# Designing a minibinder against a winged helix regulator

The target is a winged helix-turn-helix transcriptional regulator from Bacillota, possibly one domain of the full protein.

Target sequence: MEHVFIENAKLFKALGDPKRLKIIELLSKGEMCACKILEAFEMSQSTLSHHLKILSDCGLIKGRNEGKWIHYSLNKDNLEKIQQLLEGLNK

The site spans target helices carrying C35, E39, Q45 and H50, and a strand-and-loop region from N65 to I70. The minibinder has 81 residues.

Starting design: GQQEEDDEDLNEDVSVEGVLEQAFNFAGPGSEAYKLMDKAIKKHGKKKVAKELAKIVDDGMRKRDADKAEKKILKTAKKLV

The predicted pose of the binder on its target:
Amino acid sequence: MEHVFIENAKLFKALGDPKRLKIIELLSKGEMCACKILEAFEMSQSTLSHHLKILSDCGLIKGRNEGKWIHYSLNKDNLEKIQQLLEGLNK
Amino acid sequence: GQQEEDDEDLNEDVSVEGVLEQAFNFAGPGSEAYKLMDKAIKKHGKKKVAKELAKIVDDGMRKRDADKAEKKILKTAKKLV
């Protein structure tokens, strides 16, 4: 039981940041190159990569190397997991 | 609530991995730059190599000039090995 709360807290902590929520919103419109994501922010590439890693490590987004660039997309199955988690708490 | 976007989850090791991942992509698999980066990491560690490449990667991302970034990565990696 405590392990379930720890794992779920990681998901909410990943989403509990304005920049990461904006990244999720950008990717809701489709797969996007990290360079395009960076244009929406005033942060460094290394800082953006850190946020993308947080989202990727908990499974909310997926990176794909294509040519010289890294493209990111939402992992919709794991977004549904958050949806189902909240549904379970709301019962 | 409003959150400061400071160092909440910023981890230097995670930032290091992100810089290197993009640098490897600019270099391209099988390139001389790619192989030299690999060697430089084995000799100096990921943190030092990422520190040397961070600005090059950032500039390549913002200017969207992967070819220039690759050339600078190659030059830097040659000096590190």

All structures and binding effects are computed, not measured, and may be mistaken. Each candidate alters the running best, initially the starting design. Substitutions are always in the binder.

## Helix 1 and the target's strands

What does E5->K/F26->L do, in the opening loop and helix 1?

Prediction: a large loss, with no reliable pose. E5 lay against target K19, where lysine might be repelled. F26 rested on target W69, and leucine lacks its aromatic ring. Either could matter.

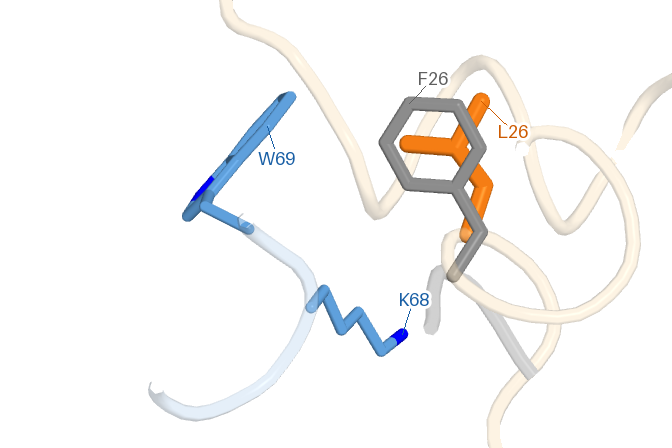
F26->L beside target K68 and W69, with the old side chain gray, the new one orange and target residues blue. These views use one predicted model apiece and draw its polar contacts as dashes; only those that persist from model to model count as bonds in the text.

How does E4->D/N25->R fare in the same regions?

Prediction: it ranks far better and becomes the running best. Previously without a steady partner, position 4 forms a salt bridge with target R20, though near the like-charged D17. R25, like asparagine, hydrogen-bonds to target N65 and lies against K68 and I70, while binder E21 leaves I70. The new bridge may help, but neither substitution is isolated.

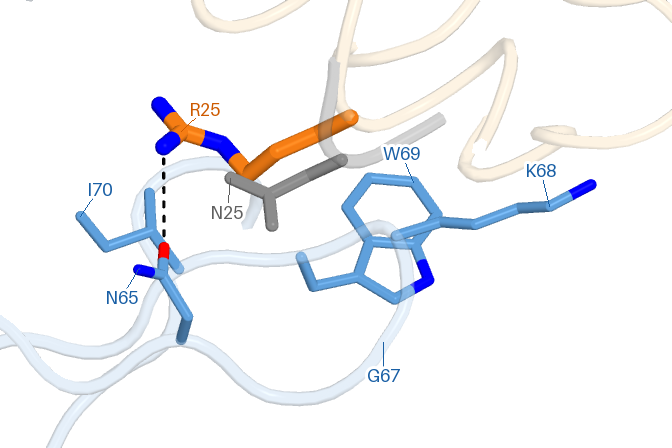
N25->R beside target N65, K68 and I70.

What about R25->A/R64->A, the latter in the loop after helix 3?

Prediction: a large loss. Of arginine's partners, A25 retains only target I70. A64 gives up packing on target C35 and K36 and a salt bridge to E39. The pose shifts, and binder F26 loses its backbone bond to target K68. Alanine probably lacks the reach.

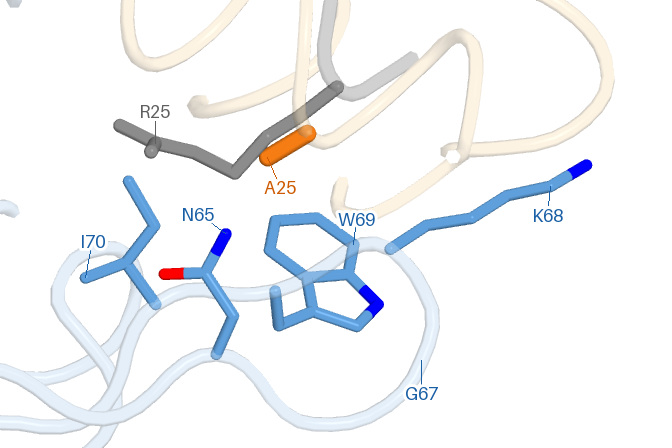
R25->A beside target N65, K68 and I70.

And R25->W/V57->Y, in helices 1 and 3?

Prediction: it ranks far worse, and its placement is uncertain. Large rings may crowd the spaces where R25 met the target's strands and V57 touched target Q45.

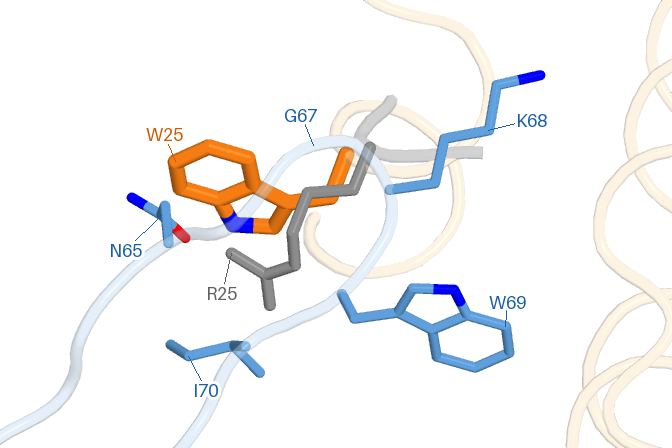
R25->W, laid onto the running best's pose, near target N65, K68 and I70.

How does E5->R/R25->H compare?

Prediction: binding is expected to suffer greatly. E5's salt bridge to target K19 disappears, as suits a charge reversal. H25 touches target N65, K68 and I70 but loses the hydrogen bond to N65.

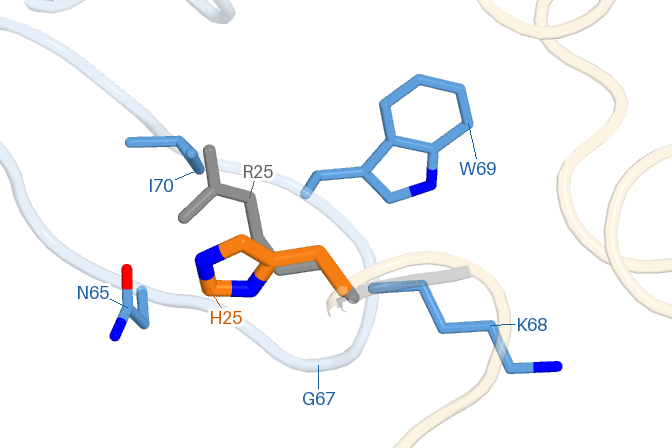
R25->H beside target N65, K68 and I70.

## The surfaces around target Q45 and W69

What follows from N11->T/M61->V/A66->I, in the opening loop and helices 3 and 4?

Prediction: a large loss, without a dependable pose. N11 only grazed target H50, but M61 spanned target A34, C35, Q45 and W69, probably beyond valine's reach. Isoleucine may crowd A66's place against target K68 and W69.

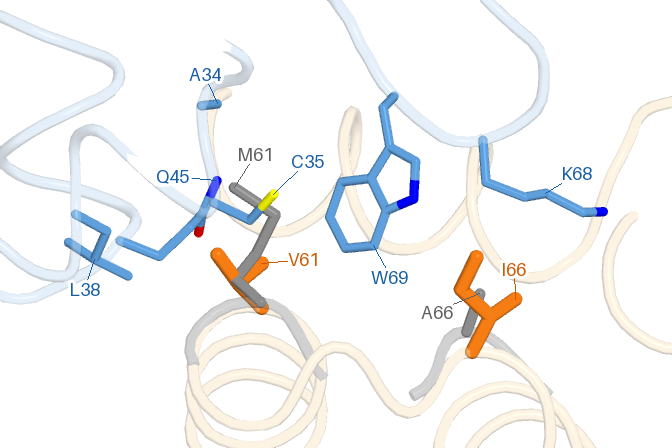
M61->V/A66->I near target A34, C35, Q45, K68 and W69.

What about Q2->E/R25->E/R64->Y?

Prediction: it ranks far worse, with no convincing placement. Q2, in the opening loop, had no steady partner. Reversing the charge at 25 could disturb the strand contacts, and tyrosine cannot replace R64's salt bridge to target E39.

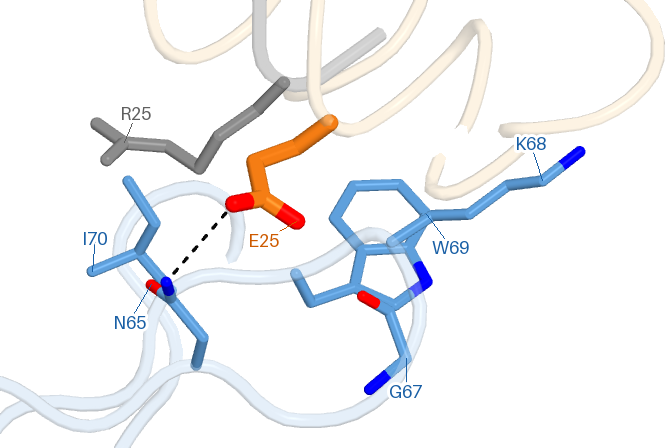
R25->E near target N65, K68 and I70.

How does E5->D/Q22->E fare, in the opening loop and helix 1?

Prediction: a large loss. D5 drops the bridge to target K19, perhaps being too short. E22 touches target Q45 but, lacking glutamine's amide donor, loses the hydrogen bond to the K68 backbone. Binder M61 also leaves target W69.

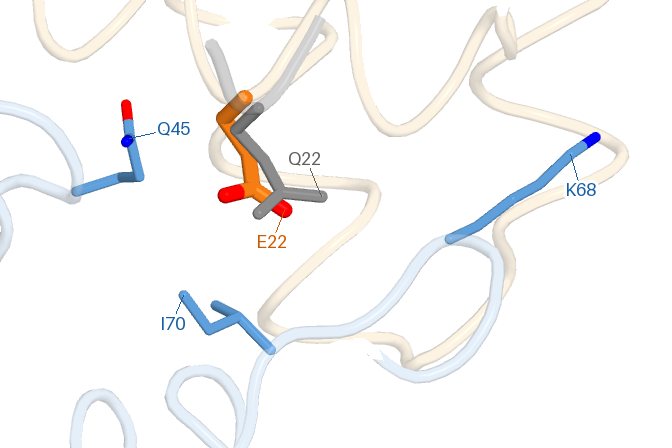
Q22->E beside target Q45, K68 and I70.

And Q2->N/R25->Q/A66->M?

Prediction: it ranks far worse, and no pose is trustworthy. Position 2 had no steady contact to lose. Q25 is shorter than arginine and uncharged, while M66 may overfill the space against target K68 and W69.

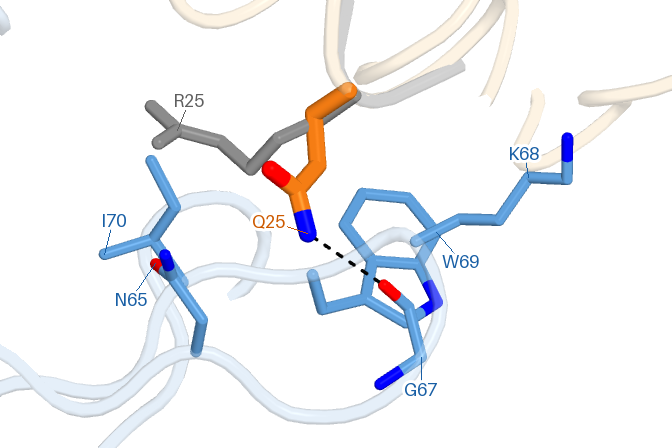
R25->Q near target N65, K68 and I70.

What does L20->V/D58->E/R62->K do, in helices 1 and 3?

Prediction: it should greatly impair binding. Position 20 stays without a steady partner. E58 keeps the bond to target Q45's backbone, with packing moving from Q45 to S44. K62 loses arginine's bond to the target M43 backbone and only brushes L38, suggesting that arginine's broad hydrogen-bonding tip matters.

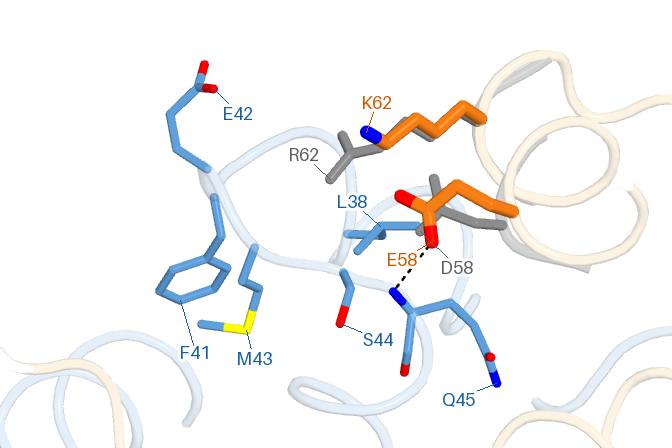
D58->E/R62->K beside target L38, M43, S44 and Q45.

## The helix bearing target H50

How does V14->M/D65->L compare, in helix 1 and the loop before helix 4?

Prediction: it ranks worse. M14 keeps valine's contact with target H50 and adds K53, while L65 loses a faint touch on target W69. These contacts do not explain the result.

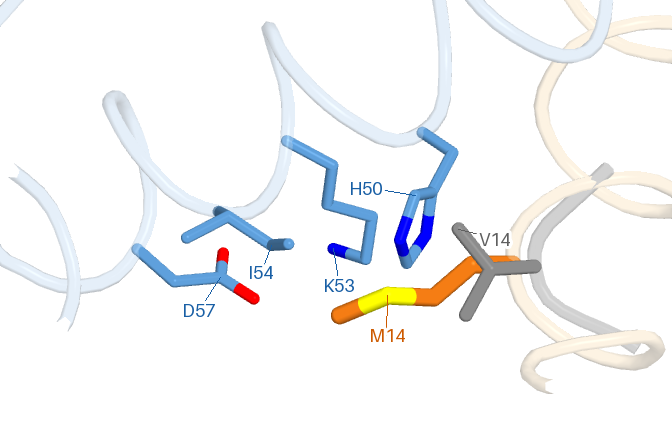
V14->M beside target H50 and K53.

What about V14->T/F26->L, both in helix 1?

Prediction: a large loss. T14 trades packing on target H50 for a hydrogen bond and touches K53. L26 keeps phenylalanine's contacts with target K68 and W69, but binder G18 loses its backbone bond to target Q45. Both candidates carrying L26 fare badly, hinting that the ring is useful.

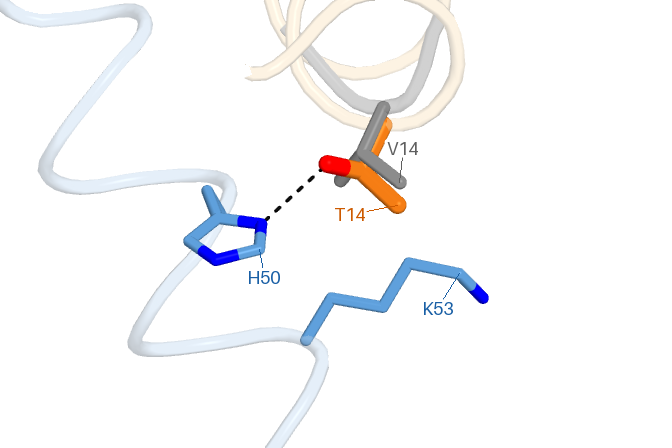
V14->T beside target H50 and K53.

And G18->Y/R64->S, in helix 1 and the loop after helix 3?

Prediction: it ranks worse. Y18 preserves the backbone bond to target Q45, adds packing on S46, S49, H50 and K53, and hydrogen-bonds to H50. S64 gives up the bridge to target E39 and barely reaches C35, which may outweigh those additions.

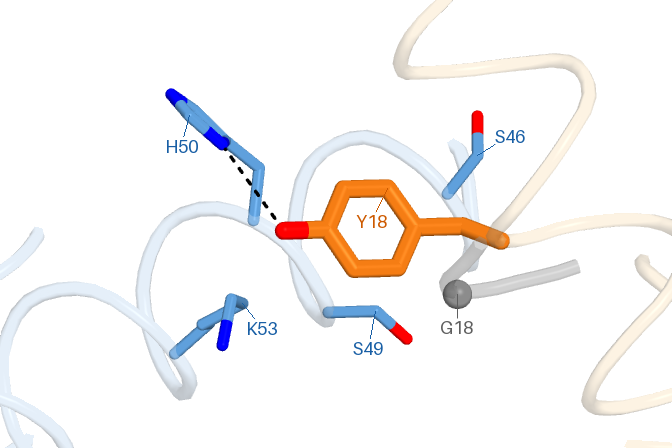
G18->Y beside target S46, S49, H50 and K53.

## Charged side chains across the interface

What follows from Q2->K/R25->K/R62->E?

Prediction: a large loss, with the pose unresolved. Q2 had no steady partner. K25 keeps the charge but not arginine's flat tip, and E62 cannot donate R62's hydrogen bond to the target M43 backbone. The blame cannot be divided.

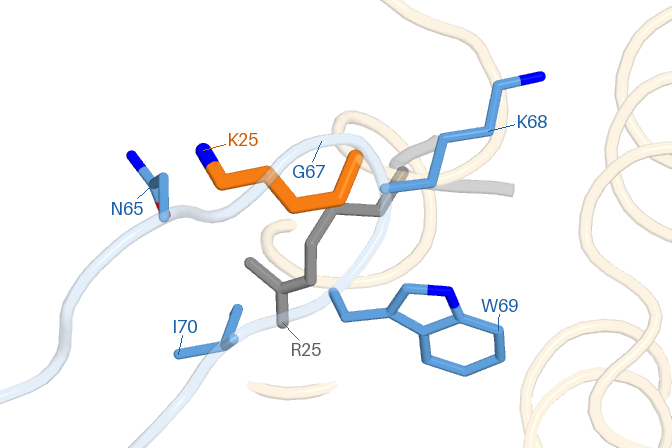
R25->K near target N65, K68 and I70.

How does Q3->E/S15->L/R64->K fare, in the opening loop, helix 1 and the loop after helix 3?

Prediction: it ranks better and becomes the running best. Formerly unpartnered, position 3 grazes target K19. Serine barely met target S46, whereas L15 packs against S46 and T47. K64 retains target C35 and the E39 bridge while leaving the like-charged K36. Added packing and less repulsion could both help. The pose shifts: binder R62 gains a bond to target L38's backbone, and R25 loses its bond to target N65.

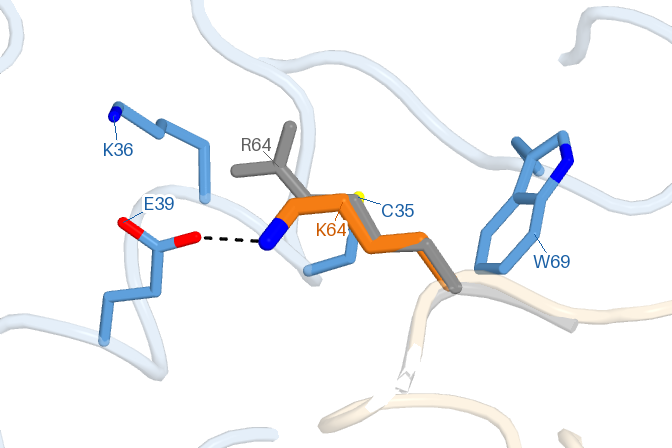
R64->K beside target C35, K36 and E39.

What does R25->I/E70->K do, in helices 1 and 4?

Prediction: it ranks far worse. I25 still touches target K68 and I70 but loses W69. Binder position 70, previously just brushing target K68, now puts a like charge beside it. Binder L15 also slips off target T47.

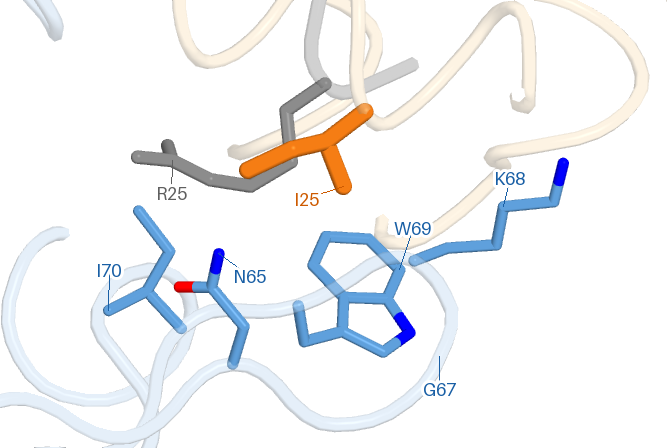
R25->I beside target K68, W69 and I70.

## What this target wants

The overall best carries Q3->E/E4->D/S15->L/N25->R/R64->K and ranks far better than the start, with a confidently predicted interface.

Final design: GQEDEDDEDLNEDVLVEGVLEQAFRFAGPGSEAYKLMDKAIKKHGKKKVAKELAKIVDDGMRKKDADKAEKKILKTAKKLV

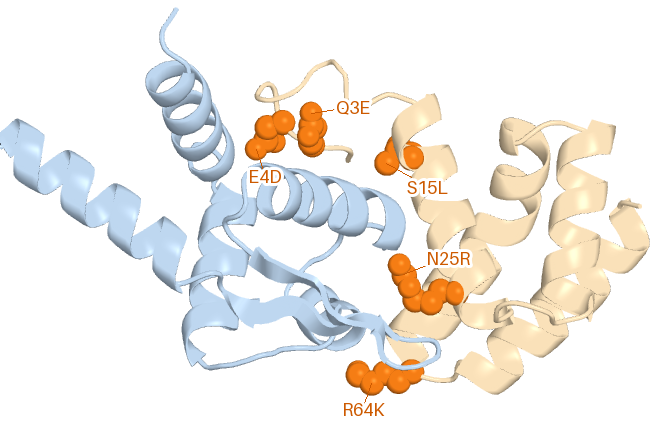
The final complex, target pale blue and binder pale orange, with side chains that differ from the start as orange spheres.

Every candidate combines substitutions, so preferences at single positions are inferences. Against target K68, W69 and I70, the predictions favor arginine at binder position 25, an aromatic F26, an amide at Q22 and a small A66. Every candidate replacing R25 ranks far worse, although its bond to target N65 appears dispensable.

Around target Q45, they favor compact V57, a long hydrophobic M61, and G18 and D58 for hydrogen bonds to the target. Binder R62 donates hydrogen bonds to the target backbone at L38, F41 and M43. Position 64 suits a positive side chain that reaches target E39 while avoiding K36. Hydrophobic V14 and L15 cover target H50, S46 and T47.

The predictions argue against shortening R25 or M61, enlarging V57 or A66, and placing positive charge near target K19 or K68. Even swaps that preserve charge can shed contacts, and extra contacts alone do not ensure a predicted gain.